The target was CheW, a coupling protein of bacterial chemotaxis-type signaling, from Cyanophyceae; the sequence used may represent a single domain. The binding site was a largely hydrophobic surface formed by strands, adjoining loops and a helix near the C-terminus. The binder was a nanobody (VHH), and both chains were numbered sequentially, without an antibody numbering scheme. All structures and binding effects were computed, not measured.

Target sequence: MTTQPTSPSVRSQHFLRFALSPSTQTMLATDRITEILNLNPQQIIPLPDVFPEVVGVLNWRGEVLWLVDLSYLLGTEPLFHQLESGSYNALVVQHPQGMIGLVINQISQSFWCNPAEIQLLSATQRTTKLSQCLQGYWSTPEGETIWVLDSDAVVNVLHSRSQVTLKRSTN

Starting nanobody sequence: QVQLAESGGGLVQPGGSLRLSCSASGGISSLIAVGWYRQAPGKQRELVASIFIGFFSATNYADSVKGRFTISRDNVEKRVYLEMNNLKPEDTAVYYCNAVRFGTEYWGQGTQVTVSS

In silico complex, binder last:
């Protein structure tokens, strides 16, 4: 009978694809995502003065879930100024240092990718806020470049900021 | 219902130190923020310091106490502390623990702090 192509070790990992900006396509592995929320702006308690990237908090299963604008955090145009005018998701990410909601635009697709096809970034290529949070990049069969986010790196950047005293104006 | 228990108040001389403690009857992990307010005789109650709970532990201080007071939390015992250093007579007040949860705000009974020579 017909022989099939040899792929004896096709171990695929599931990813979500979304745009970080109009020019930046990203993907994130779902193994760290506990839940995907459709954001209801009325359930968000805004906390705009805590950190620039913080949208606010919401009640997630009886617990406080902090929401962070992922595009702003990574150095692109912020989303949270436009939450009421758009459709947004929060990716609930579990990490040993805590649980956080990453606010993104709508997910454009989900798909399976062999992690061995991801091209890794060297330390010298990690010069921007975005590239410091990348695992690497993946080239689609159509020749598109999709940047692969490292959720642990994202959470570590956020955690390093968690101990900051808020600035207040007097007079 | 969340019940808040304060401790650590008392009489101290100017320049002295006190440590206030607040505990919540279910721990603090379901709270958005915990803080301290104070009310001196003849004055309105004012925020002294607050701390957010959860992933971020951002703090906020009244200008009159910055550099002298420090708010912190103890994740093991699930308490919030106010370290008060270099105390002044104008710090004399009843200090209340306050906690904010979704849709609800809770207050402690208050503890007296008196700074007098």
């Amino acid at each position: 009978m017909t022989t099939q192509p040899t792929s004896p070790s096709v171990r695929s990992q599931h990813f979500l694809r979304f745009a970080l900006s109009p020019s930046t396509q990203t993907m994130l592995a779902t193994d760290r995502i506990t839940e995907i929320l459709n954001l209801n702006p009325q359930q968000i308690i805004p906390l705009p003065d805590v950190f620039p990237e913080v949208v606010g908090v919401l009640n997630w299963r009886g617990e406080v879930l902090w929401l962070v604008d992922l595009s702003y955090l990574l150095g692109t145009e912020p989303l949270f100024h436009q939450l009421e005018s758009g459709s947004y998701n929060a990716l609930v990410v579990q990490h040993p240092q805590g649980m956080i909601g990453l606010v993104i635009n709508q997910i454009s697709q989900s798909f399976w990718c062999n992690p061995a096809e991801i091209q890794l970034l060297s330390a010298t290529q990690r010069t921007t806020k975005l590239s410091q949070c990348l695992q690497g990049y993946w080239s689609t069969p159509e020749g598109e470049t999709i940047w692969v986010l490292d959720s642990d790196a994202v959470v570590n950047v956020l955690h390093s900021r968690s101990q900051v005293t808020l600035k207040r104006s007097t007079n | 219902q969340v019940q808040l228990a304060e401790s650590g108040g008392g009489l101290v001389q100017p320049g002295g130190s006190l440590r206030l403690s607040c505990s919540a009857s279910g721990g603090i992990s379901s709270l958005i923020a915990v803080g301290w307010y104070r009310q001196a005789p003849g004055k309105q109650r004012e925020l002294v310091a607050s701390i957010f709970i959860g992933f971020f532990s951002a703090t906020n201080y009244a200008d009159s106490v910055k550099g002298r007071f420090t708010i912190s939390r103890d994740n093991v015992e699930k308490r919030v502390y106010l370290e008060m250093n270099n105390l002044k007579p104008e710090d004399t007040a009843v200090y209340y623990c306050n906690a904010v949860r979704f849709g609800t705000e809770y207050w402690g009974q208050g503890t007296q702090v008196t700074v007098s020579s």

Initially, the nanobody's CDR2 lay around target W66 and against the helix, while F102 in CDR3 covered a patch around target V57. Each design was made from, and compared with, the best sequence up to that point, termed the parent sequence.

The first design carried F52Y in CDR2, where the phenylalanine had packed against target L47, V50, W66 and L166. The variant's predicted affinity came out ahead of the starting sequence, and the mutation was retained. Y52 kept these contacts except L166 and formed a hydrogen bond to the backbone of target P48. The hydroxyl probably helped by reaching a polar partner while the ring stayed on hydrophobic surface.

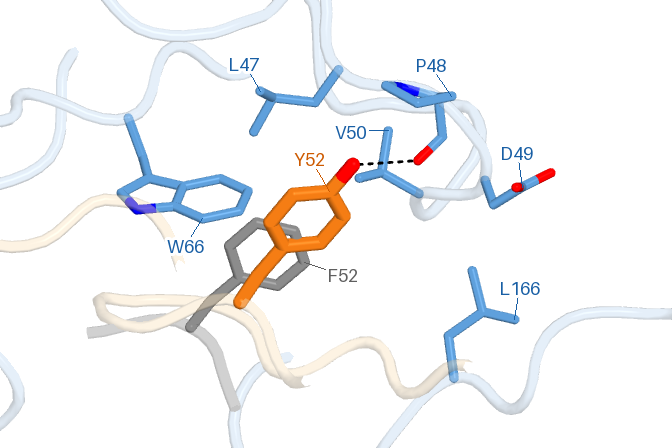
F52Y near target L47, P48, V50 and W66, with the old side chain in gray, the new one in orange and target residues in blue. In every panel, a dashed line is a polar contact in that particular model; the text follows the consensus of the predictions, so the two can differ.

A58P replaced a CDR2 alanine that only grazed target D49 and L166. Against the target, this form was predicted to perform better than the parent sequence, and it was carried forward. P58 packed against target W66 and L166, and binder F55 regained contacts with V155 and H159 of the target helix. Proline may have both filled space and stiffened the loop.

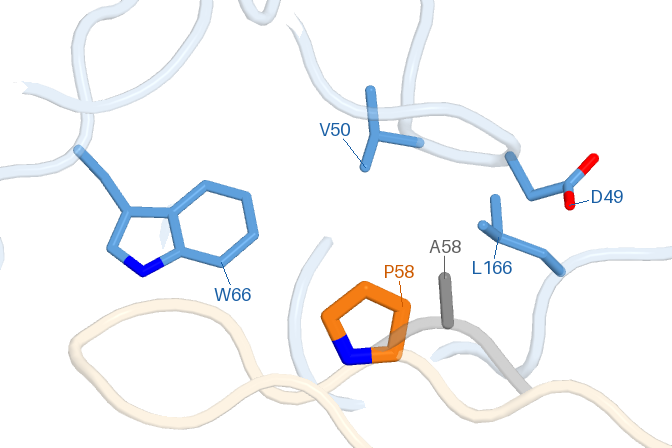
A58P with target D49, V50, W66 and L166.

Y52W enlarged the ring that lay on target L47, V50 and W66 and bonded to the P48 backbone. The variant was dropped, as it was modelled to bind far worse. W52 lost V50 and the hydrogen bond, and binder F55 lost target G98, V155 and H159. The indole was probably too bulky to fit without shifting the loop.

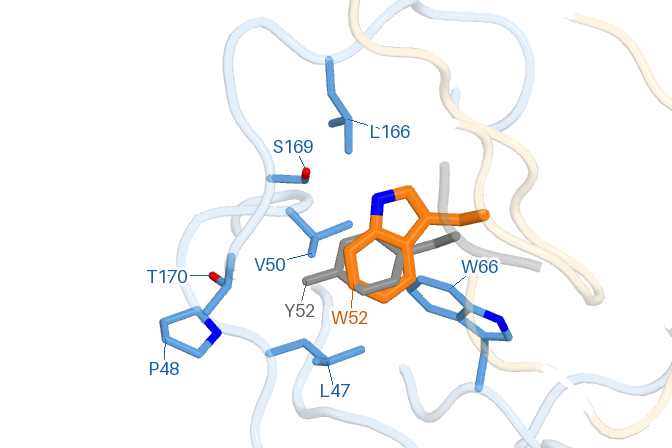
Y52W with target L47, P48, V50 and W66.

I53L altered a CDR2 residue whose backbone hydrogen-bonded to target W66. Predicted binding was weakened relative to the parent sequence, which was kept. L53 made no steady target contact, binder P58 lost W66, and binder F55 lost V155 and H159. Because the original contact was through the backbone, leucine likely acted by changing the loop's shape.

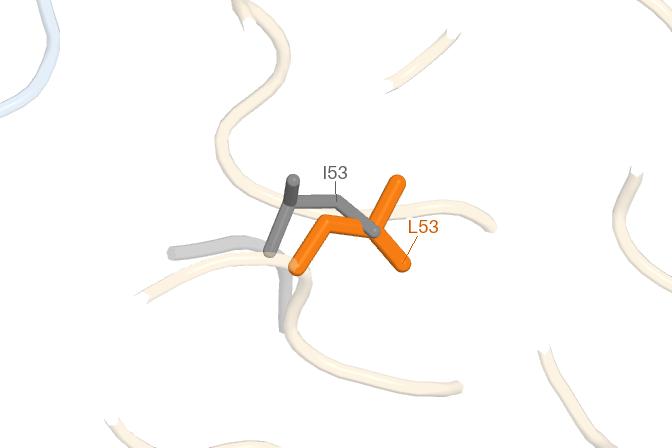
I53L, with no target residue close enough to be drawn.

L31R placed a charge in CDR1, at a leucine that only brushed target V64. After this mutation, the binder was expected to bind much more loosely, and it was discarded. R31 brushed V64 just as lightly, so the contacts did not explain the loss.

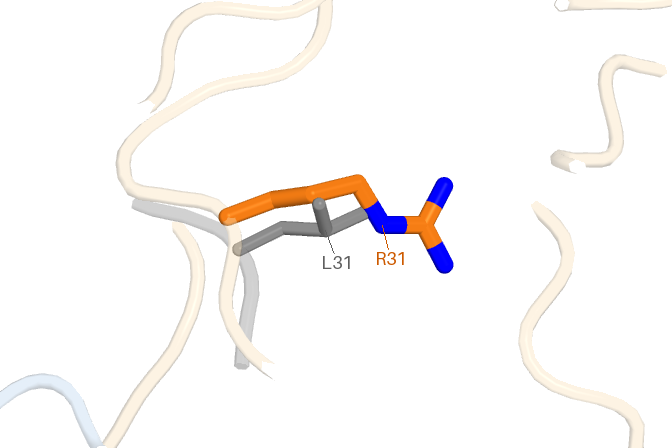
L31R, with no target residue near enough to be shown.

The next design combined G54H, F55W and F102L. Binder G54 had lightly touched target W66; F55 had packed against target Q97, G98, I100, V155, L158 and H159; and F102 had covered target I45, V57, L58, N59 and V64. Predicted affinity fell far behind the parent sequence, and the design was rejected. No reliable binding pose emerged. Crowding from two enlarged CDR2 residues was plausible, but no single mutation could be blamed.

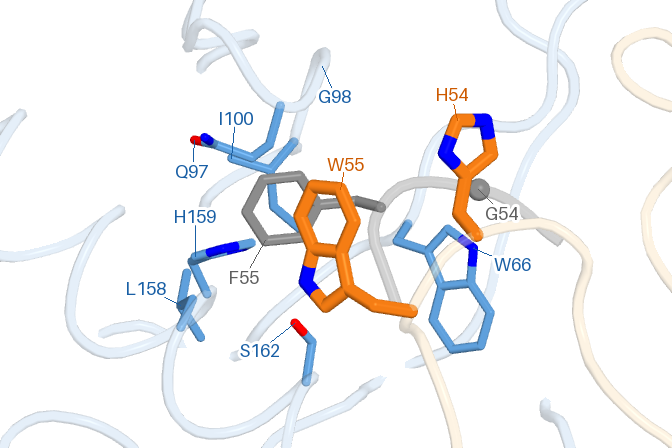
G54H and F55W overlaid on the parent's pose, near target W66, Q97, I100, L158 and H159.

Y52D exchanged the tyrosine on target L47, V50 and W66 for a short acidic residue. This form was computed to perform far worse than the parent sequence and was set aside. The complex could not be modelled with confidence. Aspartate likely failed to cover the hydrophobic patch, and it may have been repelled by nearby target D49.

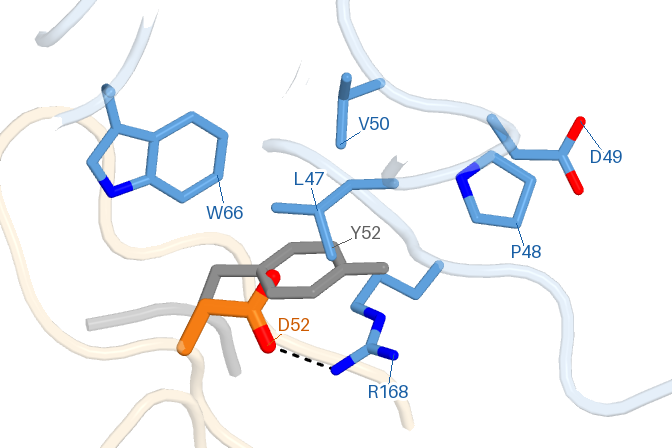
Y52D with target L47, P48, D49, V50 and W66.

F55S removed the ring lying between the target's Q97–I100 segment and its helix. The variant was dropped, with far worse predicted binding. S55 hydrogen-bonded to the backbone of target M99 and still touched I100, but it no longer reached the helix, and binder F56 lost target L158. The new polar bond apparently could not replace the buried hydrophobic surface.

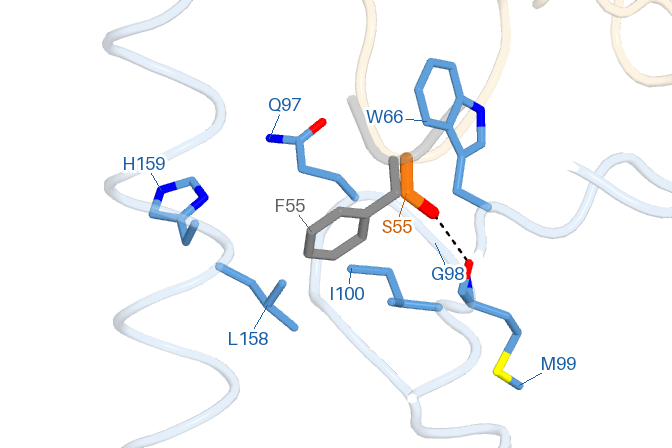
F55S with target Q97, G98, M99, I100, L158 and H159.

F56W changed the adjacent CDR2 ring, which sat among target F51, V54, W66, V68, I100, L158 and S162. Modelled binding was weakened, and the parent sequence stood. W56 touched the same residues, while binder F55 lost target H159. The pocket was probably already well filled by phenylalanine, so the added bulk reached nothing new and may have nudged its neighbor.

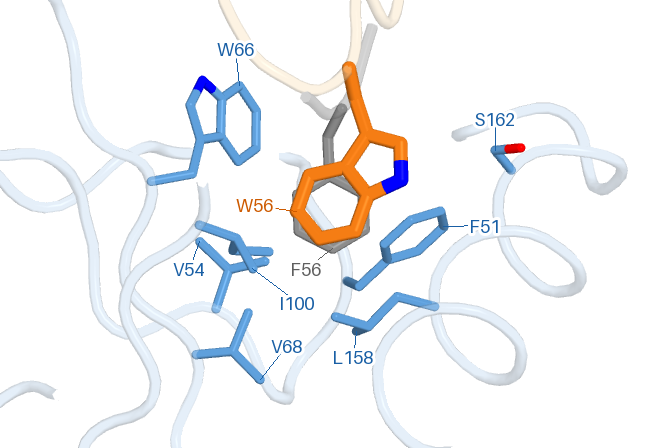
F56W among target F51, V54, W66, V68, I100, L158 and S162.

A33L enlarged a CDR1 residue that had no steady contact with the target. After this mutation, the binder was predicted to bind more tightly, and it became the parent sequence. L33 made no steady contact either, and both the Y52 hydrogen bond to target P48 and the P58 contact with target W66 disappeared. The contacts thus did not account for the gain, which may have come from packing within the nanobody.

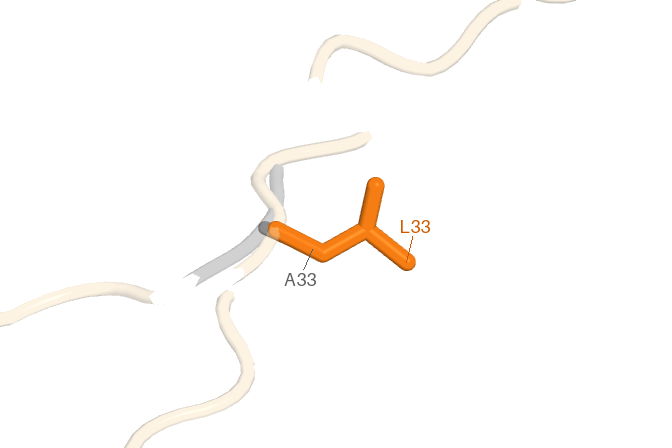
A33L, with no target residue close enough to be drawn.

F102D substituted an acid for the CDR3 ring on target I45, V57, L58, N59 and V64. Predicted affinity came out about even with the parent sequence, so F102 was kept. D102 gave up the packing and hydrogen-bonded to target N59. Either that bond compensated, or the ring had contributed less than its broad footprint suggested.

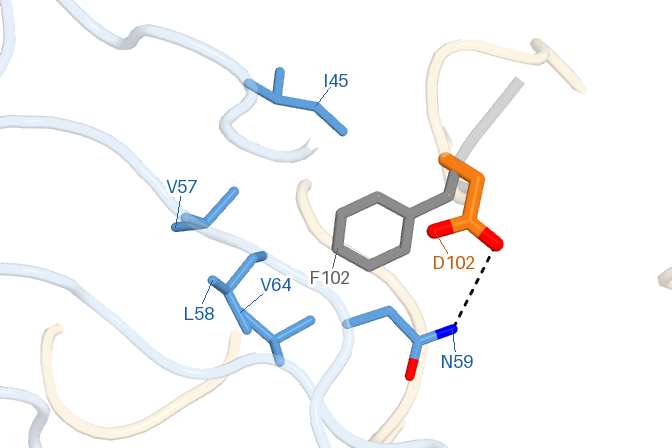
F102D with target I45, V57, L58, N59 and V64.

F55A truncated the ring that now packed against target W66, G98, I100, V155, L158 and H159. This form was predicted to perform far worse than the parent sequence and was not retained. A55 touched only G98 and I100, and binder F56 again lost target L158. Since alanine fared as poorly as serine, the likely cause was the missing ring rather than added polarity.

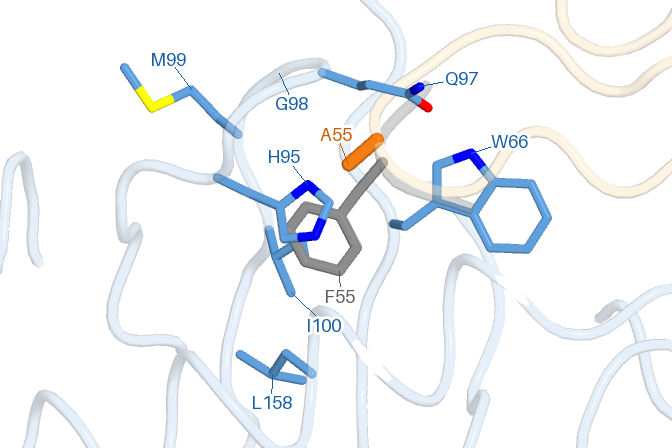
F55A with target W66, G98, I100 and L158.

Another design combined I53G, S57K and R101G. In CDR2, I53 had bonded to target W66 through its backbone and S57 had grazed target S162; R101 in CDR3 had no steady contact. The variant was kept, being modelled to bind better. The new residues behaved much like the old, but binder F56 gained a backbone hydrogen bond to target W66, P58 regained W66, and binder S29 bonded to the backbone of target G62. The loops may have settled more closely onto the target, although the credit could not be assigned to any one mutation.

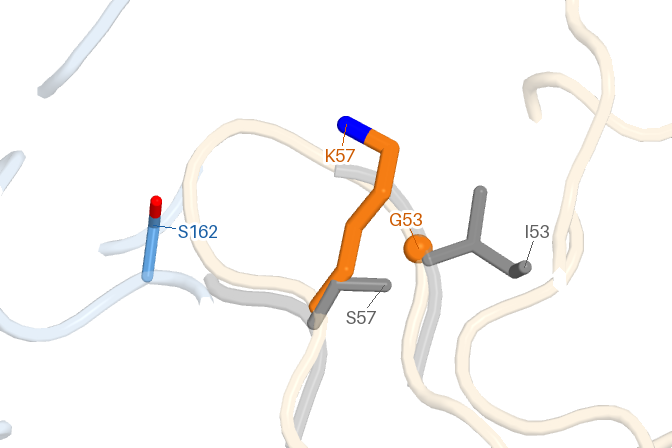
I53G and S57K with target S162.

S30A removed a CDR1 hydroxyl at a position in slight contact with target G62, E63 and V64. Predicted binding was essentially unchanged, and the parent sequence was kept. A30 packed against G62, while binder F56 lost target V54. The hydroxyl appeared to contribute little at this edge of the site.

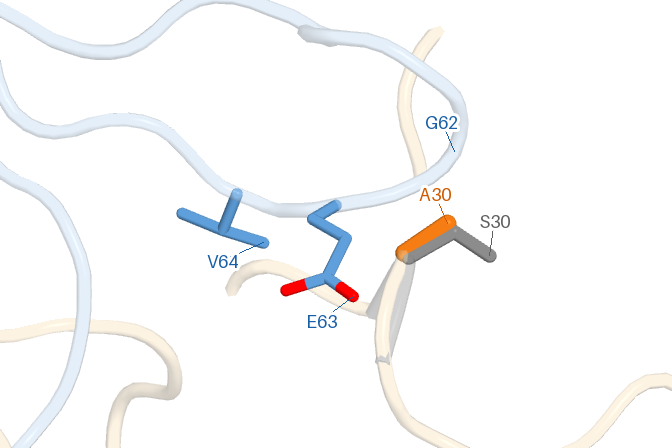
S30A with target G62, E63 and V64.

S29V replaced a CDR1 serine that hydrogen-bonded to the backbone of target G62 and paired, backbone to backbone, with target V64. After this mutation, the binder was expected to bind about as before, and the change was not adopted. V29 lost the G62 bond, packed against target E63 and preserved the V64 pairing. That pairing needs no particular side chain, which may explain the tolerance.

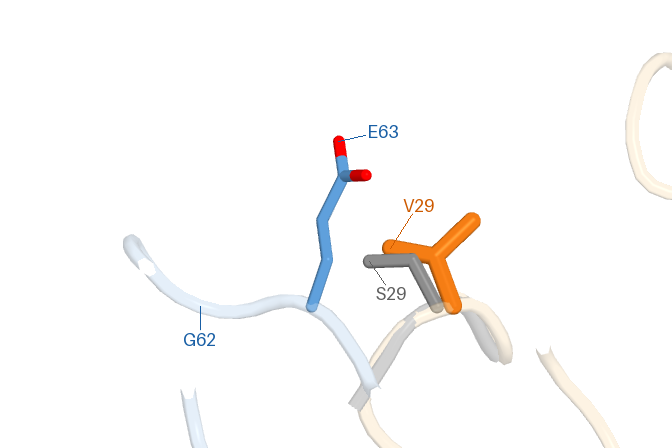
S29V with target G62 and E63.

Y52F, T59G and F102K were introduced together. Y52 had rested on target L47 and W66, T59 in CDR2 had hydrogen-bonded to target T165 and to the L166 backbone, and F102 had covered the patch around target V57. Computed affinity came out far behind the parent sequence, and the design was discarded. No dependable pose was obtained. Phenylalanine at 52 had supported a modelled complex at the start, so suspicion fell more on T59G or F102K, though neither was tested alone.

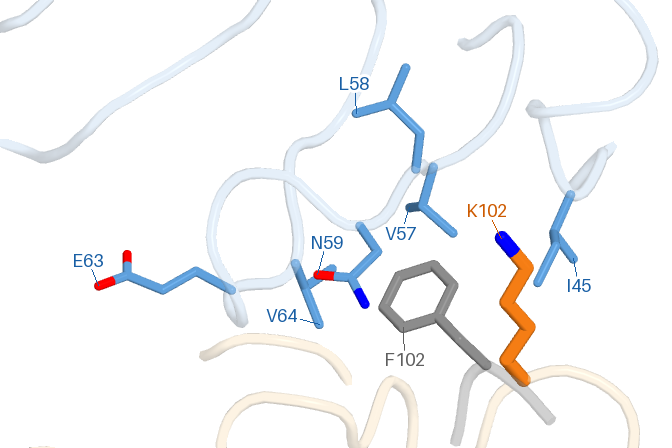
F102K overlaid on the parent's pose, with target I45, V57, L58, N59 and V64.

I32V, F55L and P58F were also combined. I32 in CDR1 had packed against target V57, F55 against target G98–I100 and the helix, and P58 against target F51, W66 and L166. This form was predicted to perform far worse than the parent sequence and was rejected. V32 kept V57, but L55 lost the helix, and F58 traded L166 for V50 and S162. Binder F56 lost target V54, V68 and its backbone bond to W66. The loss of helix contact echoed the other small replacements at 55, although the bulkier F58 may also have displaced the loop.

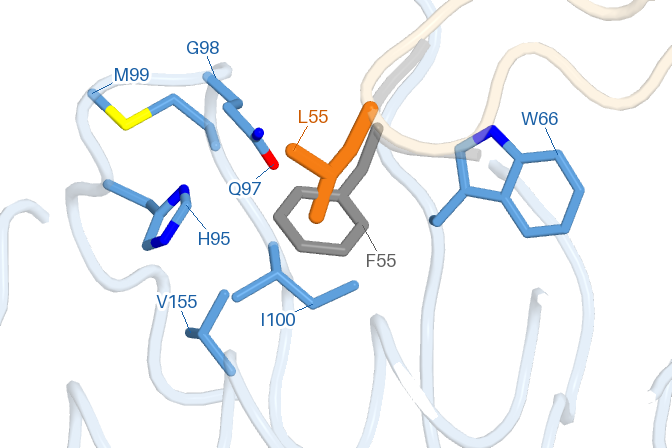
F55L with target W66, Q97, G98, I100 and V155.

S30N put an amide in place of the serine that skimmed target G62, E63 and V64. The variant showed no clear predicted gain or loss and was not kept. N30 packed against G62, while binder S29 lost its bond to G62 and F56 lost target V54. As with alanine, this peripheral position seemed to tolerate a modest change.

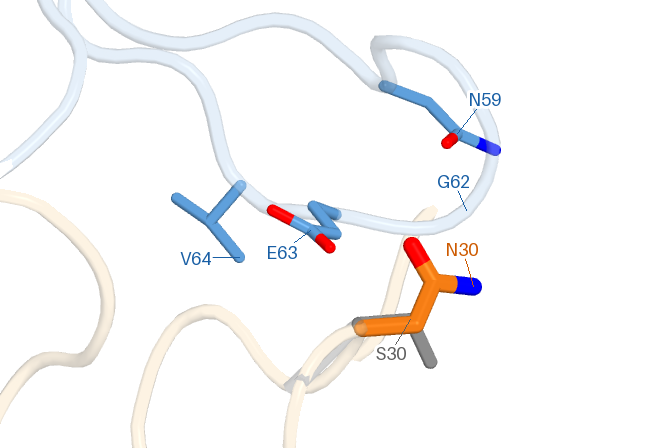
S30N with target N59, G62, E63 and V64.

The best design overall carried A33L, F52Y, I53G, S57K, A58P and R101G. It was predicted to bind far better than the starting nanobody, with a confidently modelled interface.

Final nanobody sequence: QVQLAESGGGLVQPGGSLRLSCSASGGISSLILVGWYRQAPGKQRELVASIYGGFFKPTNYADSVKGRFTISRDNVEKRVYLEMNNLKPEDTAVYYCNAVGFGTEYWGQGTQVTVSS

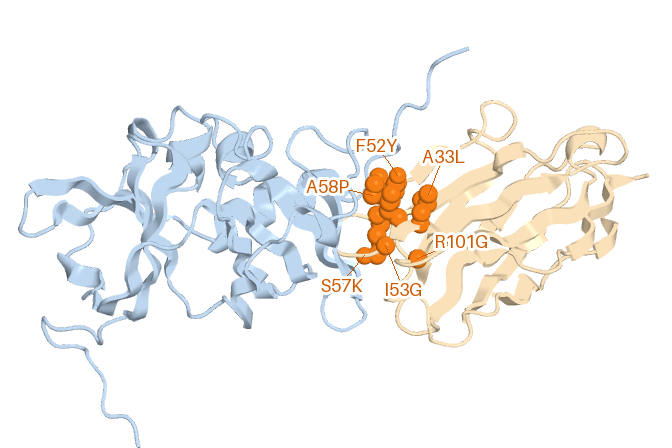
The final complex, with the target in pale blue, the binder in pale orange and side chains that differ from the start as orange spheres.

Overall, the predictions favored a binder whose CDR2 covered the hydrophobic surface around target W66 with closely fitting rings. Phenylalanine was preferred at binder position 55, spanning target I100 and helix residues V155, L158 and H159, and at 56, in the pocket lined by target F51, V54 and V68. Tyrosine suited position 52, against target L47 and W66, and proline suited 58, against W66 and L166. Backbone hydrogen bonds flanked this core, joining binder G53 and F56 to target W66, binder T59 to target L166, and binder S29 to target V64. Away from the interface, leucine was favored over alanine at 33, and G53, K57 and G101 were favored as a set. Binder positions 29, 30 and 102 were more permissive, with 102 accepting phenylalanine or aspartate. The predictions argued against tryptophan at 52 or 56, aspartate at 52, small side chains at 55, leucine at 53 and arginine at 31.